Biochemist: The target is the tRNA threonylcarbamoyladenosine biosynthesis protein TsaE from Actinomycetota.

Target sequence: MHLEIGSASQMRDFGISLAAQLRMGDLLLVDGPLGAGKTFLTQHILRALNVQGEVTSPTFVMMKSYHGDFPINHIDAYRLLDLANPRQALEELDVDFDSSITIVEWGAGFDLTGEALHIGIELGEGEQRTLTLEGVDTRWGQLQL

Starting minibinder: MTLEEEFKEAIKKALREDPRFVEEAYMEFMQKYAKILDSDEMDKIGWKVEKEMNQLYNWVQSQ

In silico complex, binder last:
Amino acid sequence: MHLEIGSASQMRDFGISLAAQLRMGDLLLVDGPLGAGKTFLTQHILRALNVQGEVTSPTFVMMKSYHGDFPINHIDAYRLLDLANPRQALEELDVDFDSSITIVEWGAGFDLTGEALHIGIELGEGEQRTLTLEGVDTRWGQLQL
Amino acid sequence: MTLEEEFKEAIKKALREDPRFVEEAYMEFMQKYAKILDSDEMDKIGWKVEKEMNQLYNWVQSQ
């Protein structure tokens, strides 16, 4: 599935709409080049899930956990990619995927549940972005966007 | 120096030193100014910087 995003407001609205459809146990993998809007999208998802307090980068600690409408884990896998076994390193964080919502930036290859929504962000001209949503043969094929 | 210019310089420094620090610089800056700016202003700045981050990354790669 492809979505065209032409503005900050459209990316925000996508994040709000997606957040409204999340359930406990969901895993989101967000990917794209630097500056694609991964962090912007992630922050809007967290805000829409009523995360309170300071939202900070998980890059140095690899994962930060929040409470909002659900328990939420935010993982930045970029630093894991340099390790000898990045998938094992992510598994060692011992995330309880069934009892939380988990968002992984730089998350390609980290579908540990087998049912993740993969969101690829491609840059277009100007403010344009193209979102590619994968996982449509699971419950994600029923997303209303 | 404007807030945008300050942010852009922080991102350029991260890109030259270690691209792994770019998201940290972005989030630290956004948290700092969230106390001063309203949410609509923060969204506009955040989106603009995301776009400029990619341009800066491409420029660094071409050097």

Structural biologist: All structures and effects of swaps here are computed predictions, not measurements.

Biochemist: What do S39E, G46L and K51R do in the binder's third helix?

Structural biologist: The starting binder has no reliable placement, so its contacts are unknown. Together the swaps are predicted to stabilize the complex, making this the parent sequence. Glu39 meets target Arg12, Leu46 rests against target Phe40, and Arg51 forms a salt bridge with target Glu127. Replacing glycine plausibly steadies the helix while adding hydrophobic surface.

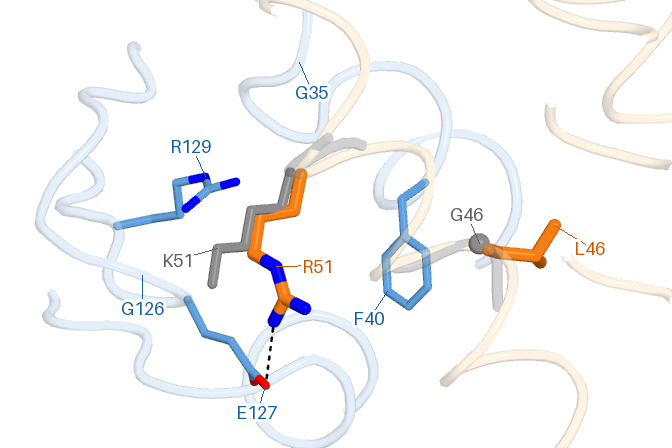
K51R and G46L near target Phe40 and Glu127, with old side chains gray, new ones orange and target residues blue. These views use one predicted model apiece and draw its polar contacts as dashes; the text follows the consensus of the predictions, so the two can differ.

Biochemist: What about D18N, R20H and R51V?

Structural biologist: Loop residue Asp18 pairs with target Arg79, Arg20 in helix two touches target Met62, and Arg51 pairs with target Glu127. Predicted binding is much stronger, and all three carry forward. Asn18 grazes target Tyr78, while His20 contacts that ring and hydrogen-bonds to target Asp76. Val51 lies against target Gly126 and Glu127, and binder Trp47 gains a hydrogen bond to the latter. Better fit may outweigh the lost salt bridges, though no swap is isolated.

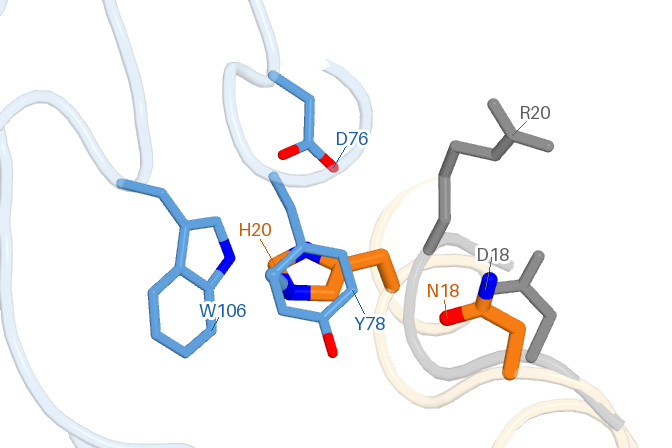
R20H and D18N near target Asp76 and Tyr78, with the old binder overlaid on the new pose.

Biochemist: And D43Q, E50D and N54D?

Structural biologist: Asp43 engages target Arg12, Phe40 and His44; Glu50 touches target Gly35 and Gly37; Asn54 brushes target Leu34 and Leu123. The design is predicted to be strongly deleterious and is dropped. No dependable pose emerges, perhaps partly because glutamine cannot form a salt bridge with target Arg12.

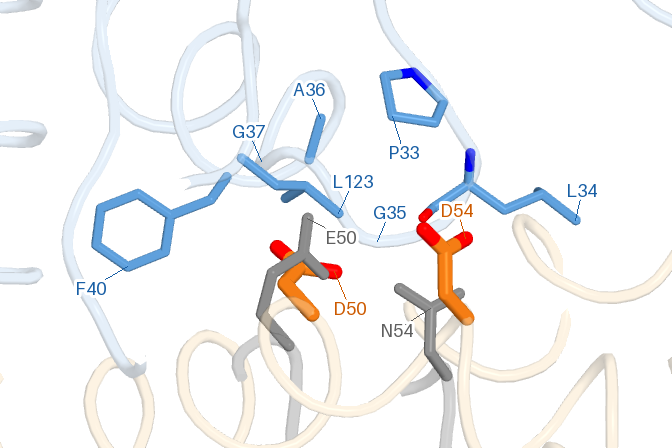
E50D and N54D beside target Leu34, Gly35 and Gly37.

Biochemist: How do H20K, F21Q and V51H fare?

Structural biologist: His20 contacts target Asp76 and Tyr78, Val51 meets target Gly126 and Glu127, and Phe21 has no consistent target partner. By the model, this design is far less likely to bind, so the parent sequence stays. Its placement is uncertain, leaving no contacts to explain why.

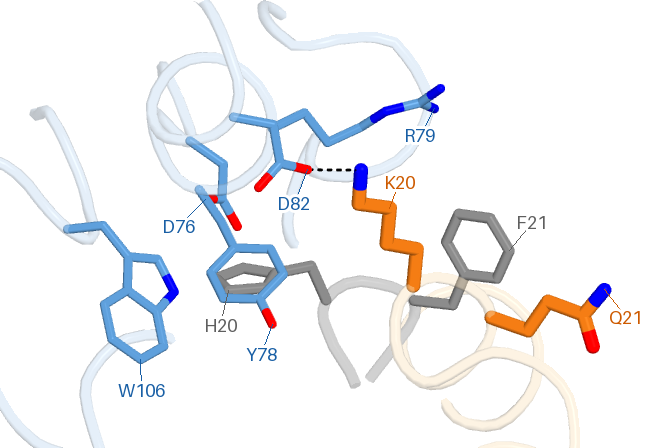
H20K and F21Q near target Asp76, Tyr78 and Arg79.

Biochemist: What does E50V do alone?

Structural biologist: Glu50 lies against the target loop at Gly35 and Gly37. The swap is predicted to be beneficial and is kept. Val50 touches target Gly35, although binder His20 loses its hydrogen bond to target Asp76. A compact nonpolar group probably suits this glycine-rich surface better than a partly buried charge.

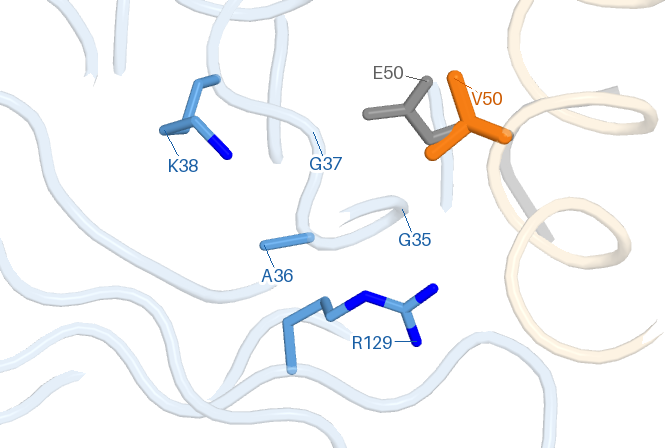
E50V beside target Gly35, Ala36 and Gly37.

Biochemist: What happens with L15F, M27F and V51R?

Structural biologist: Leu15, in helix one, grazes target Leu34; Met27 meets target Gln43; Val51 touches target Gly126 and Glu127. Predicted binding is much weaker, so none is kept. The binder has no convincing placement, and the larger side chains may crowd it.

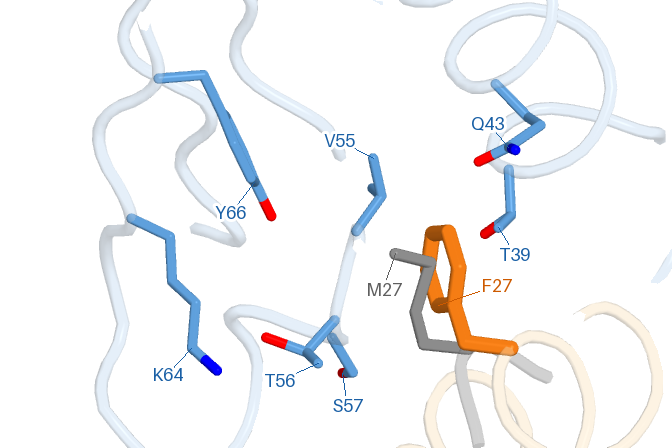
M27F near target Thr39, Gln43 and Tyr66.

Biochemist: And H20R, Q31E and N58Q?

Structural biologist: His20 rests on target Tyr78, Gln31 brushes target Glu54, and Asn58 has no lasting target contact. These swaps are predicted to stabilize the complex and join the parent sequence. The restored Arg20 touches target Tyr78 but approaches the target's similarly charged Arg79, while Glu31 and Gln58 make no persistent contact. Binder Tyr26 loses a hydrogen bond to the backbone of target Phe40, and binder Trp47 leaves target Arg129. The contacts do not explain the gain.

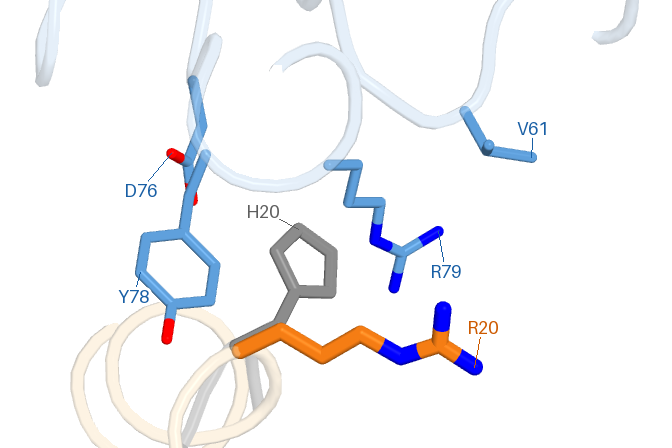
H20R near target Tyr78 and Arg79.

Biochemist: What follows from L15E, E24D and N54D?

Structural biologist: Leu15 skims target Leu34, Asn54 hydrogen-bonds to that residue's backbone, and Glu24 has no regular target partner. The model makes binding far less likely, and the design is discarded. No trustworthy pose remains. Unlike asparagine, a charged aspartate side chain cannot donate a hydrogen bond, which might contribute.

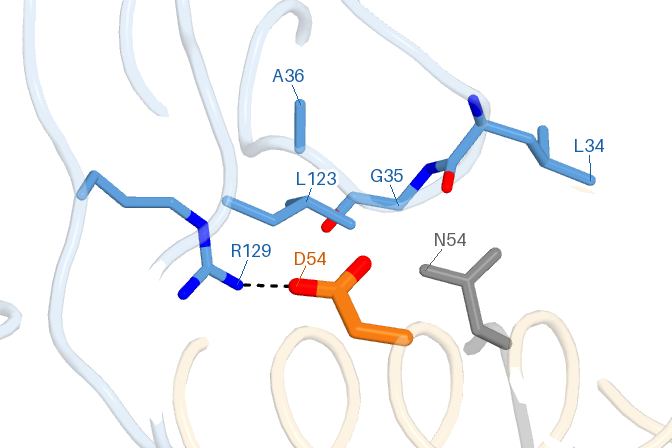
N54D beside target Leu34 and Leu123.

Biochemist: How about P19K, W47L and V51W?

Structural biologist: Pro19 touches target Leu34, and Val51 target Gly126 and Glu127. Trp47 spans target Ser7, Ala8, Met11, Phe40 and Glu127. The combination is predicted to destabilize the complex greatly and is dropped. Placement becomes unreliable, possibly because leucine lacks tryptophan's broad ring and hydrogen-bond donor, or because Trp51 crowds the loop.

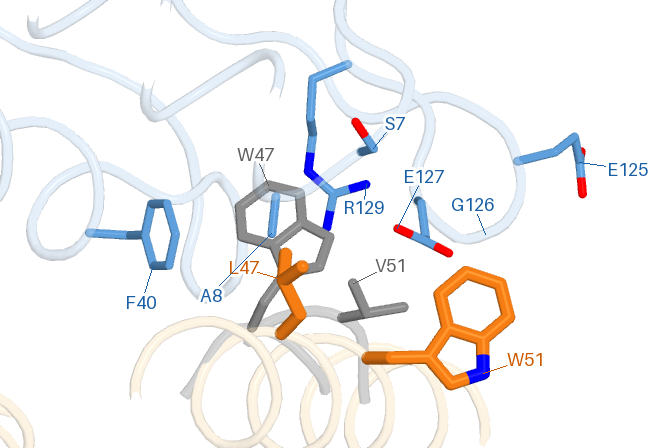
W47L and V51W overlaid on the parent's pose near target Ala8, Phe40 and Glu127.

Biochemist: And Y26S, W47F and M53N?

Structural biologist: Tyr26 lies against target Thr39 and Phe40, Met53 against target Leu34 and Gly35, and Trp47 covers the patch just described. Predicted binding weakens sharply, so the parent sequence stands. The model cannot settle on a pose. All three swaps remove nonpolar surface, a plausible shared cost.

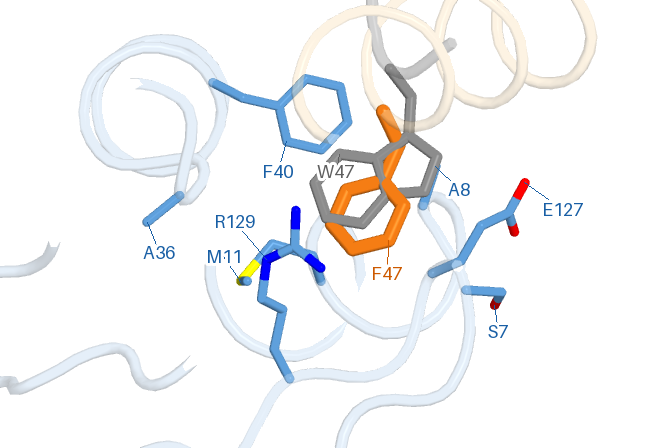
W47F near target Met11, Phe40 and Glu127.

Biochemist: What do E23Q, L46H and M53Y give?

Structural biologist: Glu23 hydrogen-bonds to target His74, near the target's acidic Asp76 and Glu105. Leu46 touches target Phe40, and Met53 target Leu34 and Gly35. The set is predicted to be highly deleterious and is rejected. His46 and Tyr53 retain those partners, but Gln23 loses the hydrogen bond. Despite new salt bridges elsewhere, binder Tyr26 and Val50 leave target Phe40 and Gly35, respectively, suggesting poorer nonpolar packing.

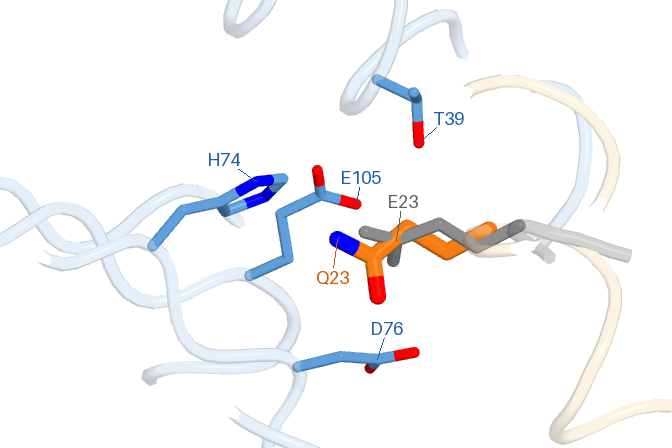
E23Q near target His74, Asp76 and Glu105.

Biochemist: What about R20A, Y26K and D43Y?

Structural biologist: Arg20 meets target Tyr78, Tyr26 target Thr39 and Phe40, and Asp43 target Arg12, Phe40 and His44. Modelled binding is far weaker, and nothing carries forward. There is no credible pose; losing both an aromatic contact and a salt bridge could be responsible.

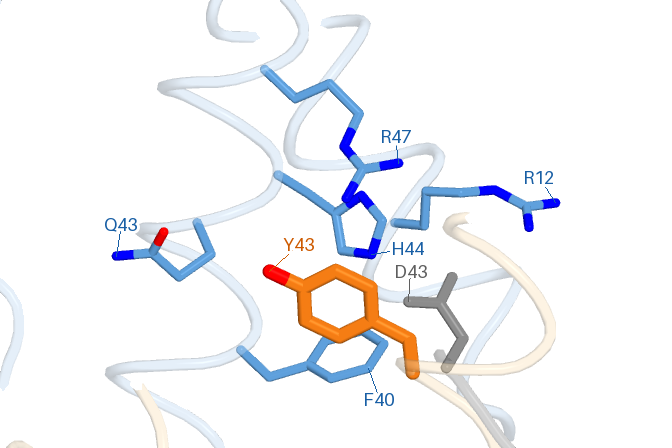
D43Y overlaid on the parent's pose near target Arg12, Phe40 and His44.

Biochemist: How do M27F, V51R and N54H compare?

Structural biologist: Met27 touches target Gln43, Val51 target Gly126 and Glu127, and Asn54 the backbone of target Leu34. The swaps are predicted to destabilize the complex severely and are dropped. Phe27 reaches further, including to target Val55 and His74, and Arg51 forms a salt bridge with target Glu127, but His54 loses the backbone hydrogen bond. The added contacts may not compensate for poorer fit along the loops.

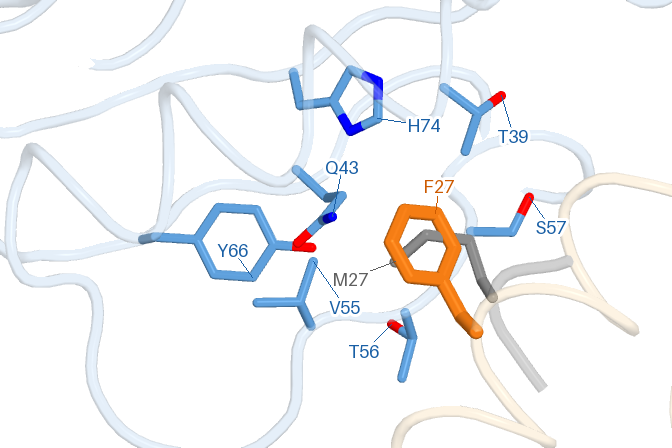
M27F near target Gln43, Val55 and His74.

Biochemist: And E23Q, Y26L and L46I?

Structural biologist: Glu23 bonds to target His74, Tyr26 touches target Thr39 and Phe40, and Leu46 shares that ring. By the model, binding is much less likely, so the parent sequence remains. Gln23 hydrogen-bonds to target His74 and Glu105, and Ile46 still meets target Phe40, but Leu26 reaches only target Thr39. Losing aromatic packing may outweigh relief of charge repulsion.

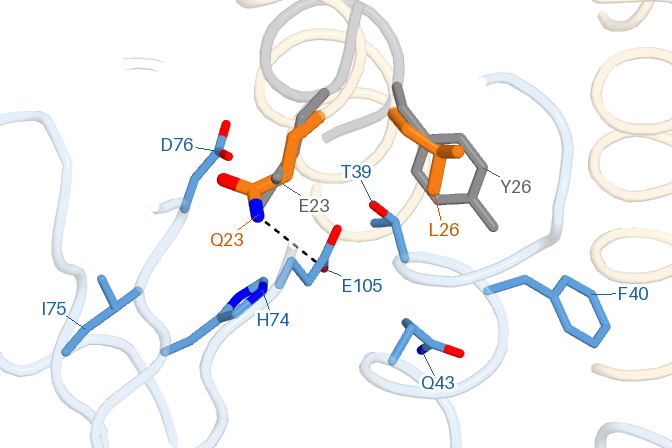
E23Q and Y26L near target Thr39, Phe40, His74 and Glu105.

Biochemist: What happens with F21Y, V22Q and Y57M?

Structural biologist: Phe21 lacks a steady target partner, while Val22 grazes target Leu34 and Tyr57 rests against it. The design is predicted to be roughly neutral and is not adopted. Tyr21 stays unengaged, and Gln22 and Met57 both contact target Leu34, suggesting a tolerant edge.

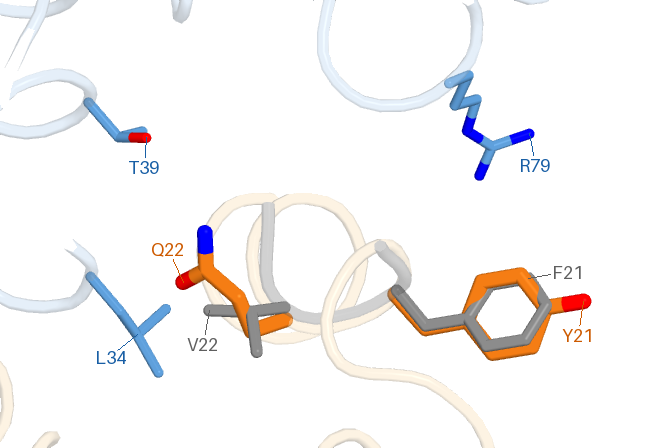
V22Q and F21Y near target Leu34, Thr39 and Arg79.

Biochemist: And R20Y, Y26F and D43N?

Structural biologist: Arg20 contacts target Tyr78, Tyr26 target Thr39 and Phe40, and Asp43 target Arg12, Phe40 and His44. Predicted binding is far weaker, and the swaps are discarded. No reliable placement survives. Every design removing Asp43's charge fares similarly, hinting that its salt bridge matters, though other swaps always accompany the change.

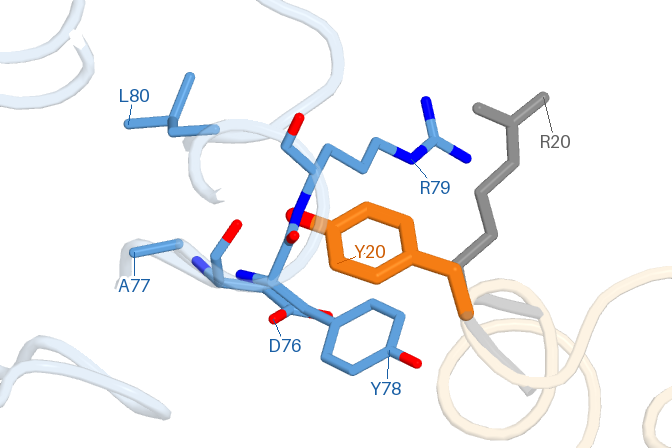
R20Y overlaid on the parent's pose near target Tyr78 and Arg79.

Biochemist: Which design is best overall?

Structural biologist: The one carrying D18N, Q31E, S39E, G46L, E50V, K51V and N58Q. It has a confidently modelled interface and much stronger predicted binding than the start.

Final sequence: MTLEEEFKEAIKKALRENPRFVEEAYMEFMEKYAKILDEDEMDKILWKVVVEMNQLYQWVQSQ

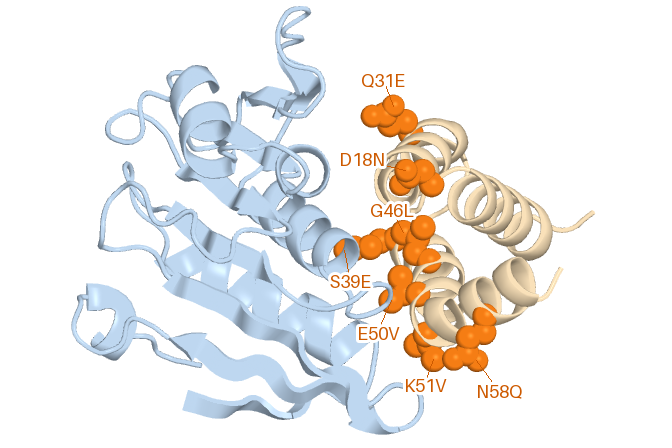
The final complex, with the target pale blue, the binder pale orange and side chains differing from the start as orange spheres.

Biochemist: What does this target want from a binder?

Structural biologist: The predictions favor aromatic Tyr26 and Trp47 with hydrophobic Leu46 around target Phe40, flanked by acidic Glu39, Asp40 and Asp43 facing target Arg12, His44 and Arg47. They favor compact valines at binder positions 50 and 51 against the target's loops, though only E50V is tested alone. Binder Pro19, Met53 and Tyr57 supply nonpolar surface around target Leu34, with Asn54's amide bonding to its backbone. In helix two, Arg20 meets target Tyr78, Glu23 bonds to target His74, and Met27 and Met30 cover target Gln43.

Judging from combined swaps, the predictions argue against shrinking binder Tyr26 or Trp47, neutralizing Asp43 or Glu23, replacing Asn54, or enlarging positions 27 and 51. Extra contacts or salt bridges do not guarantee stronger predicted binding.